Oily side chains favor burial, while charged ones need water or a polar partner, and a binder facing both must cover the first kind without stranding the second. That is the problem at this site on a chemokine interleukin-8-like domain-containing protein from Tachysurus vachellii, where hydrophobic residues lie among basic ones.

Target sequence: MTEGLFIQQPRCKCTKTIPMKFPDHLIVKMEKFQPGPHCKNTEIIATVKLIKLFTRCLNPDDVQVQNALKRRNLV

Starting nanobody (VHH): EVQLVESGGGLVQAGGSLRLSCVASGITLRDSATAWYRQPPGNERDWVATIALSKTNYADSVKGRFTVSRDNAKNTLYLQMNSLEPEDTATYYCWDLERDIWGQGTLVTVSS

Every structure and outcome here is a computed prediction, and none has been measured in an experiment. Residues are numbered sequentially along each chain, not by an antibody scheme. Each step changes the current lead, the best design so far, and is compared with it. The first lead is the starting nanobody, which has no reliably modelled position on the target.

## Step 1: position 100

Provided glutamate is present in place of Asp100 in the binder's CDR3 loop, its predicted hold on the target stays about the same. The change keeps the negative charge and adds a methylene group. Neither version docks convincingly, so there are no contacts to compare, and Asp100 stays.

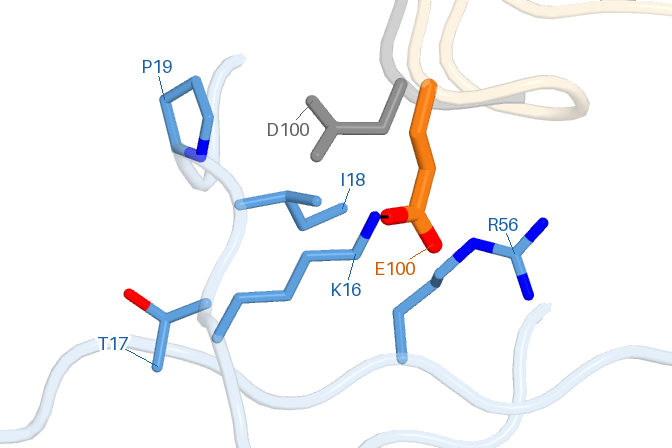
Glutamate in place of Asp100 near target Lys16, Ile18 and Arg56, with the old side chain gray, the new one orange and the target's residues blue. These views use one predicted model apiece and draw its polar contacts as dashes; the description keeps to bonds found in a majority of the models.

## Step 2: positions 32, 50 and 97

With proline in place of Ser32 (CDR1), serine in place of Thr50 (CDR2) and isoleucine in place of Leu97 (CDR3), the binder is predicted to be weaker than the current lead. Proline restricts the backbone, serine drops a methyl group and isoleucine moves a branch inward. The pose remains uncertain, so contacts cannot say which matters. All three are discarded.

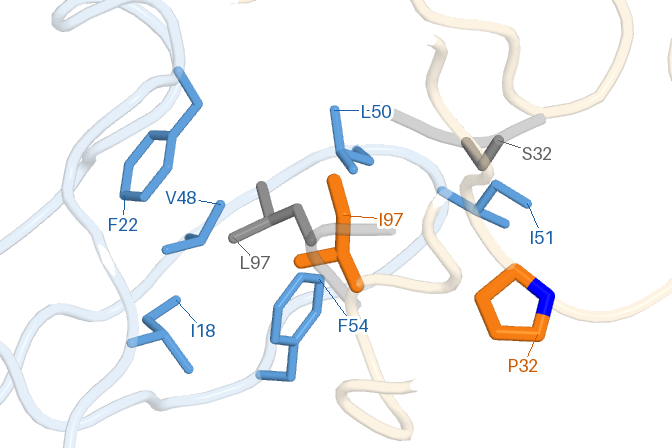
Isoleucine in place of Leu97 and proline in place of Ser32, with target Phe22, Leu50 and Phe54.

## Step 3: position 50

Lysine in place of Thr50 has an unfavorable effect on predicted binding. A long cation may suit this basic surface poorly, but that is inference, since neither design has a dependable pose. Thr50 stays.

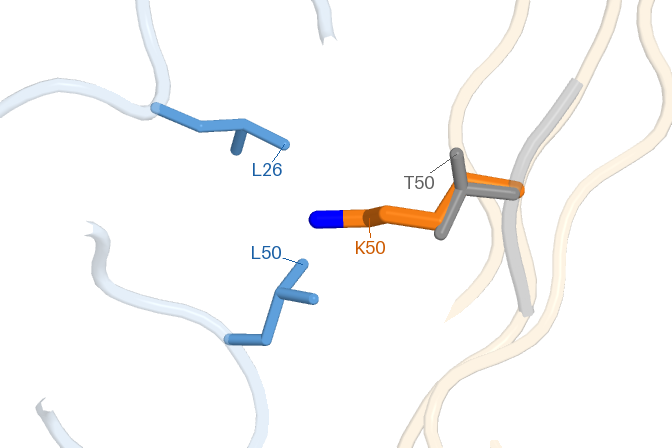
Lysine in place of Thr50 near target Leu26 and Leu50, with the old binder laid onto the new pose.

## Step 4: positions 50 and 53

When lysine in place of Thr50 comes with phenylalanine in place of Leu53, also in CDR2, the binder's hold is expected to loosen. The added ring does not rescue the lysine variant, and its own effect cannot be read while the placement is unresolved. The starting design remains the lead.

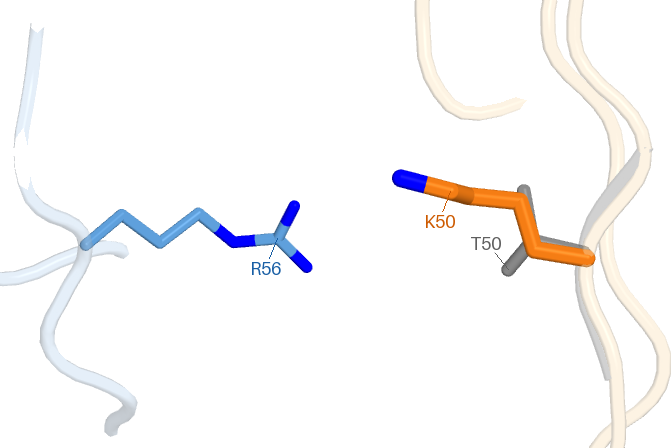
Lysine in place of Thr50 near target Arg56, with the old binder laid onto the new pose.

## Step 5: positions 31 and 57

With glutamate in place of Asp31 (CDR1) and isoleucine in place of Asn57 (CDR2), the binder is computed to be far stronger than the current lead. A defined pose appears, with Glu31 against the target's Ile51 and Ile57 against its Phe22. Exchanging a polar amide for hydrocarbon plausibly gives that aromatic ring a better partner, although this step cannot separate the changes. Both are carried forward.

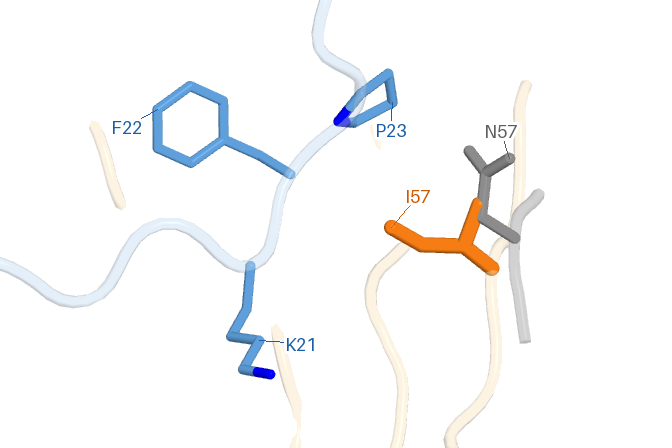
Isoleucine in place of Asn57 beside target Lys21, Phe22 and Pro23.

## Step 6: positions 31, 98 and 99

Aspartate in place of Glu31, together with leucine in place of Glu98 and tyrosine in place of Arg99 in CDR3, has a strongly favorable effect on predicted binding. Either acid at 31 rests on the target's Ile51. Glu98 forms a salt bridge with the target's Lys52 and lies against Phe54. Leu98 gives up the bridge but fits against Leu50, Lys52 and Phe54, keeping the backbone hydrogen bond to Arg56. Remember that much of a lysine side chain is hydrocarbon.

The binder's Arg99 puts positive charge close to the target's Lys52, whereas neutral Tyr99 only grazes Arg56. Better packing and less repulsion may both contribute. This design becomes the lead.

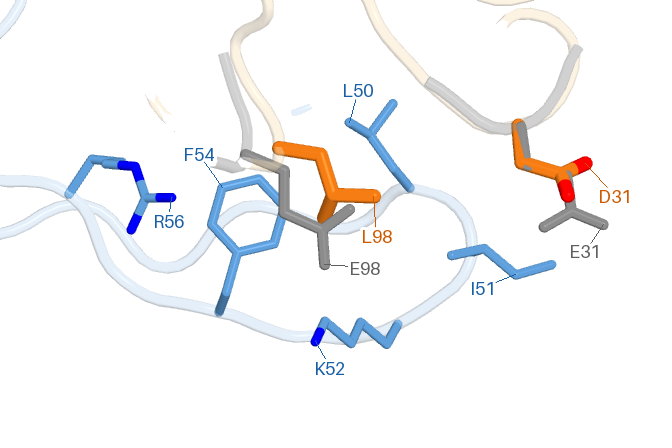
Leucine in place of Glu98 and aspartate in place of Glu31, with target Leu50, Ile51, Lys52 and Phe54.

## Step 7: position 97

Provided phenylalanine is present in place of Leu97, the modelled hold loosens sharply. Leu97 sits against the target's Phe22 and Phe54 and makes a backbone hydrogen bond to Arg56. The ring also reaches Ile18, Val48, Leu50 and Arg56, but the hydrogen bond disappears.

Elsewhere, the binder's Ala33 leaves target Leu50, its Leu98 leaves Lys52, and its Lys55 shifts from Pro23 to His25. The bulkier residue seems to push the interface out of register, so touching more need not mean fitting better. Leu97 stays.

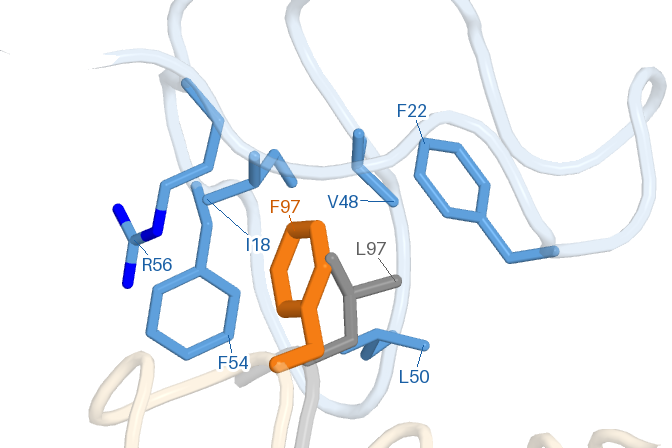
Phenylalanine in place of Leu97 among target Ile18, Phe22, Val48, Leu50, Phe54 and Arg56.

## Step 8: positions 95 and 98

With isoleucine in place of Trp95 and tyrosine in place of Leu98, both in CDR3, the binder is predicted to be far weaker than the current lead. There, Trp95 covers the target's Ile18 and Leu98 meets Leu50, Lys52 and Phe54. The variant has no trustworthy pose. Shrinking one side chain could leave a gap and enlarging the other could cause crowding, but neither change is isolated. Both are dropped.

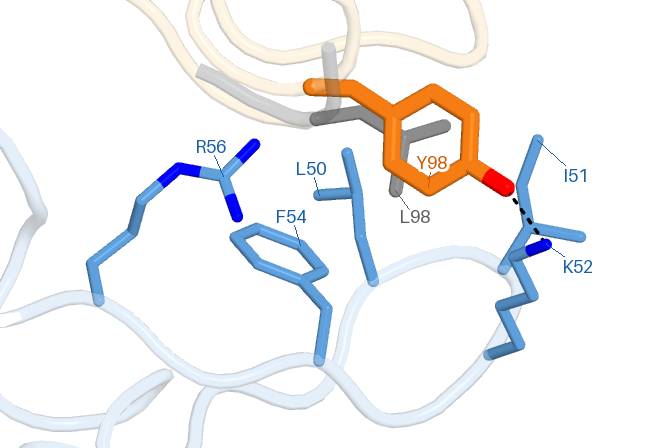
Tyrosine in place of Leu98 near target Leu50, Lys52, Phe54 and Arg56.

## Step 9: positions 31 and 98

The computed effect of valine in place of Asp31 and glutamine in place of Leu98 is unfavorable for binding. Val31 still touches the target's Ile51. Gln98 keeps the Phe54 contact and the backbone bond to Arg56, but loses Leu50 and Lys52. A polar amide probably suits this patch less well than leucine, though valine may share the cost. The lead is unchanged.

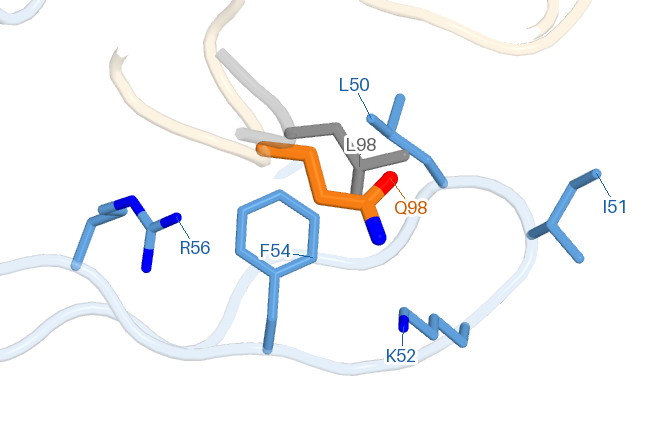
Glutamine in place of Leu98 near target Leu50, Lys52, Phe54 and Arg56.

## Step 10: position 97

Once arginine stands in place of Leu97, the binder's hold is expected to loosen greatly. Leucine's packing against the target's Phe22 and Phe54 gives way to an unresolved pose. Arginine would bring a large, charged group into oily surroundings near the target's own Arg56, which likely explains the loss. Leu97 is retained.

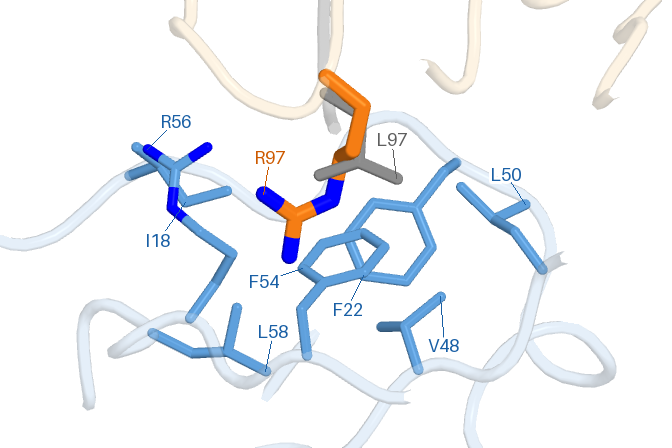
Arginine in place of Leu97 near target Phe22, Phe54 and Arg56.

## Step 11: positions 31, 55 and 97

With glutamate in place of Asp31, leucine in place of Lys55 (CDR2) and phenylalanine in place of Leu97, the binder is modelled as far weaker than the current lead. Glu31 stays on the target's Ile51, Leu55 adds His25 to the Pro23 contact, and the binder's Thr50 gains packing against Lys21.

Phe97 again spreads over the target's hydrophobic residues and loses the backbone bond to Arg56, this time missing Phe54 too. The binder's Leu98 again leaves Lys52. Since phenylalanine alone gives a large loss in step 7, it is the likeliest cause. None of these changes is kept.

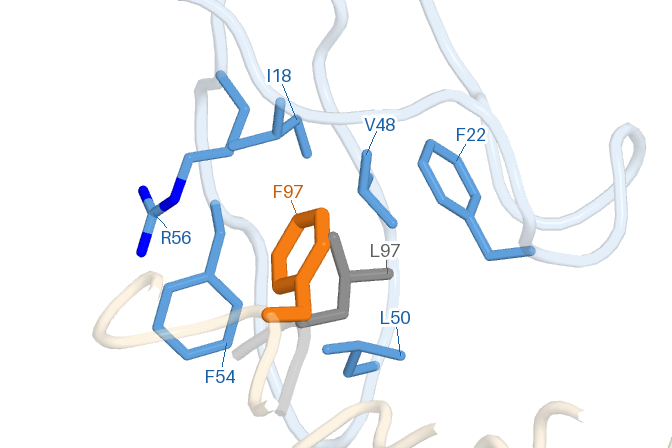
Phenylalanine in place of Leu97 with target Ile18, Phe22, Val48, Leu50 and Arg56.

## Step 12: positions 32, 50 and 97

Phenylalanine in place of Ser32, alanine in place of Thr50 and valine in place of Leu97 together prove very unfavorable for predicted binding. In the lead, Ser32 only brushes the target's Leu50, Thr50 hydrogen-bonds to the backbone of Lys21 and touches Phe22, and Leu97 meets Phe22 and Phe54. The variant cannot be placed with confidence. Alanine lacks the hydroxyl for that bond, valine has less reach, and phenylalanine adds bulk. Any could matter, and all are discarded.

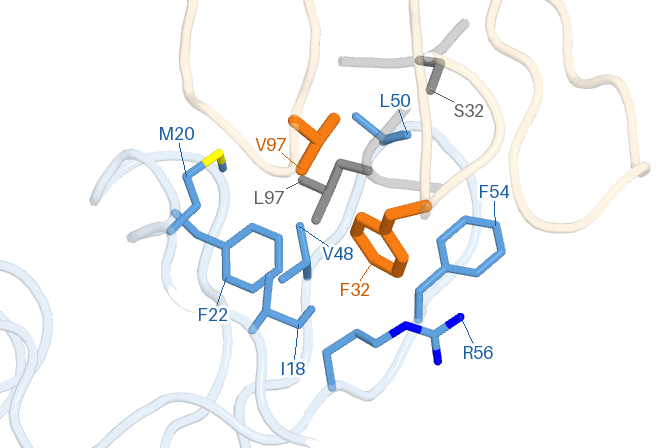
Valine in place of Leu97 and phenylalanine in place of Ser32, with target Phe22, Leu50 and Phe54.

## Step 13: position 98

Provided valine is present in place of Leu98, the predicted hold loosens. Like glutamine earlier, valine keeps the target's Phe54 and the backbone bond to Arg56 while losing Leu50 and Lys52. Valine is nonpolar too, so this single change suggests that leucine's reach and shape matter as well as its oiliness. Leu98 stays.

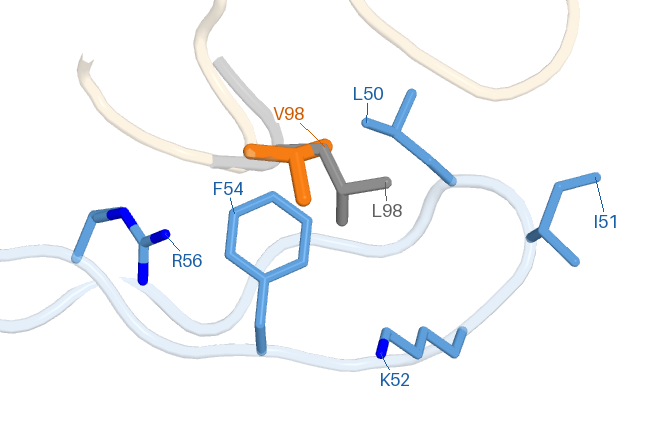
Valine in place of Leu98 near target Leu50, Lys52, Phe54 and Arg56.

## Step 14: position 31

With glutamate in place of Asp31, the binder is computed to be roughly equivalent to the current lead, which keeps its aspartate. Both acids lie against the target's Ile51. This indifference suggests that the gain in step 5 comes mainly from Ile57, and that in step 6 from positions 98 and 99.

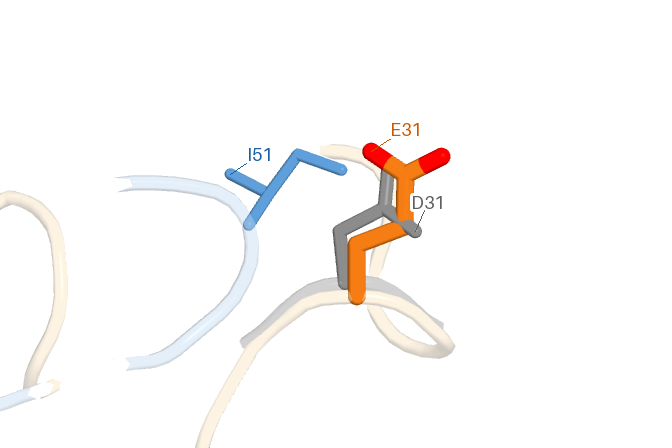
Glutamate in place of Asp31 beside target Ile51.

## Step 15: position 28

Isoleucine in place of Thr28 in CDR1 is essentially neutral for predicted binding. Neither side chain makes lasting contact with the target, so the added hydrocarbon apparently has nothing to cover. Thr28 stays.

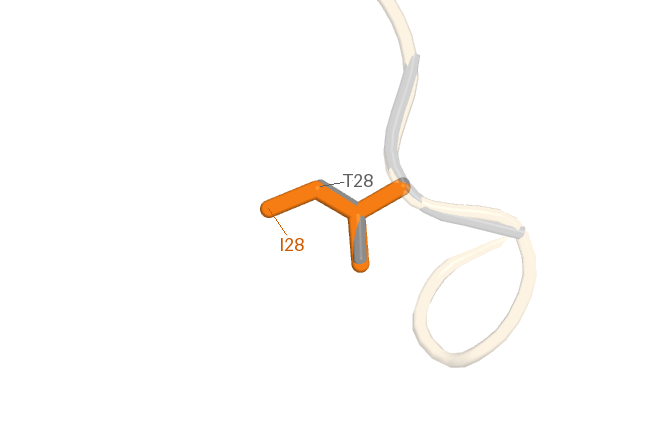
Isoleucine in place of Thr28, with no target residue close enough to be drawn.

## Step 16: position 55

With glutamate in place of Lys55, the binder's hold is expected to tighten. Both side chains rest against the target's Pro23, but glutamate adds a hydrogen bond to His25. A carboxylate can accept a hydrogen bond from the imidazole ring, and the charge reversal may also suit a basic target. This design becomes the lead.

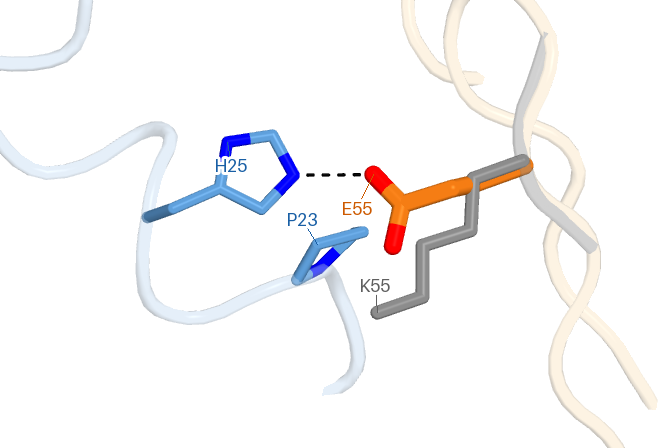
Glutamate in place of Lys55 beside target Pro23 and His25.

## Step 17: positions 31 and 33

With serine in place of Asp31 and proline in place of Ala33, both in CDR1, the binder is predicted to be far weaker than the current lead. There, Asp31 touches the target's Ile51 and Ala33 its Leu50, whereas the variant has no settled pose. Proline removes a backbone NH and may distort the loop, but the lost acid cannot be ruled out. Neither change is kept.

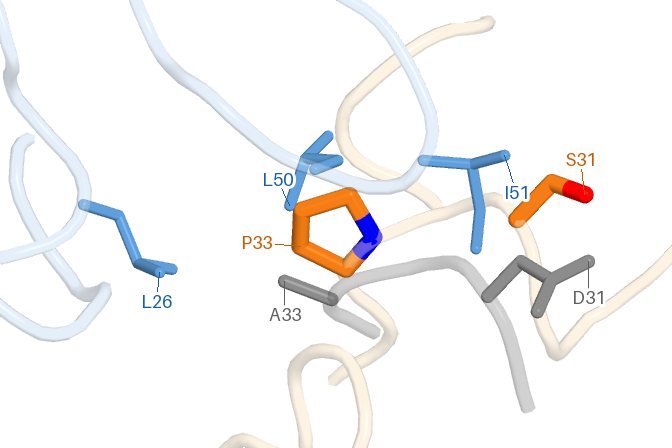
Serine in place of Asp31 and proline in place of Ala33, with target Leu26, Leu50 and Ile51.

## Step 18: positions 52, 53 and 97

Proline in place of Ala52 and aspartate in place of Leu53 in CDR2, with phenylalanine in place of Leu97, have a strongly unfavorable effect on modelled binding. The lead's Ala52 touches the target's Pro23, its Leu53 covers Leu50, and its Leu97 meets Phe22 and Phe54. The variant loses a credible pose. Phenylalanine is already costly alone, and a stiffened loop or a charge against target Leu50 may add to the damage. The lead stands.

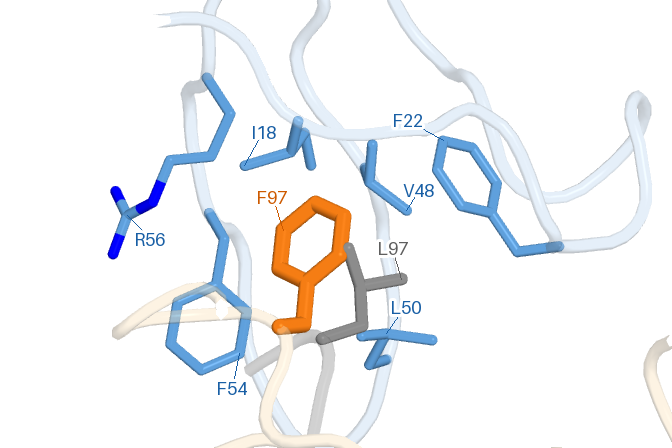
Phenylalanine in place of Leu97 near target Phe22, Leu50, Phe54 and Arg56.

## The resulting design

The best design overall comes from step 16 and differs from the start by Glu55, Ile57, Leu98 and Tyr99. It has a confidently modelled interface and is predicted to bind far better than the starting nanobody.

Final sequence: EVQLVESGGGLVQAGGSLRLSCVASGITLRDSATAWYRQPPGNERDWVATIALSETIYADSVKGRFTVSRDNAKNTLYLQMNSLEPEDTATYYCWDLLYDIWGQGTLVTVSS

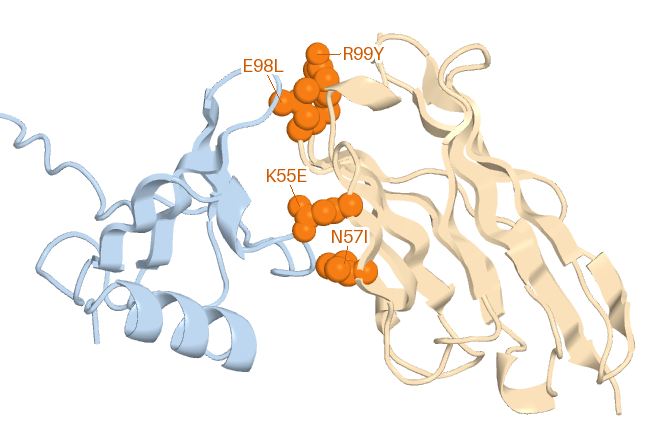
The whole final complex, with the target pale blue, the binder pale orange and the side chains that differ from the start as orange spheres.

## What this target wants

The predictions favor well-fitted aliphatic side chains against the target's Phe22 and Phe54. The binder's Ile57 meets Phe22, Leu97 lies against both rings, and Leu98 meets Phe54 and Lys52. Both leucines also make backbone hydrogen bonds to the target's Arg56.

Around this core, the binder's Ala33 and Leu53 cover target Leu50, Ala52 meets Pro23 and Trp95 meets Ile18, while framework Tyr37 and Trp47 rest on Pro19 and Lys21. These are modelled contacts whose individual worth is not isolated.

Among polar groups, the predictions favor glutamate at binder position 55, facing the target's His25. The model also has Thr50 bonding to the target's Lys21 backbone and Asp100 forming a salt bridge with its Lys16. Either acid serves at position 31.

The predictions argue against phenylalanine or arginine at binder position 97, a shorter residue at 98 and lysine at 50. With less certainty, because these come in combined changes, they discourage a polar residue at 98, arginine at 99 and proline in CDR1 or CDR2. Extra hydrocarbon that does not reach the target, as at 28, brings no predicted gain.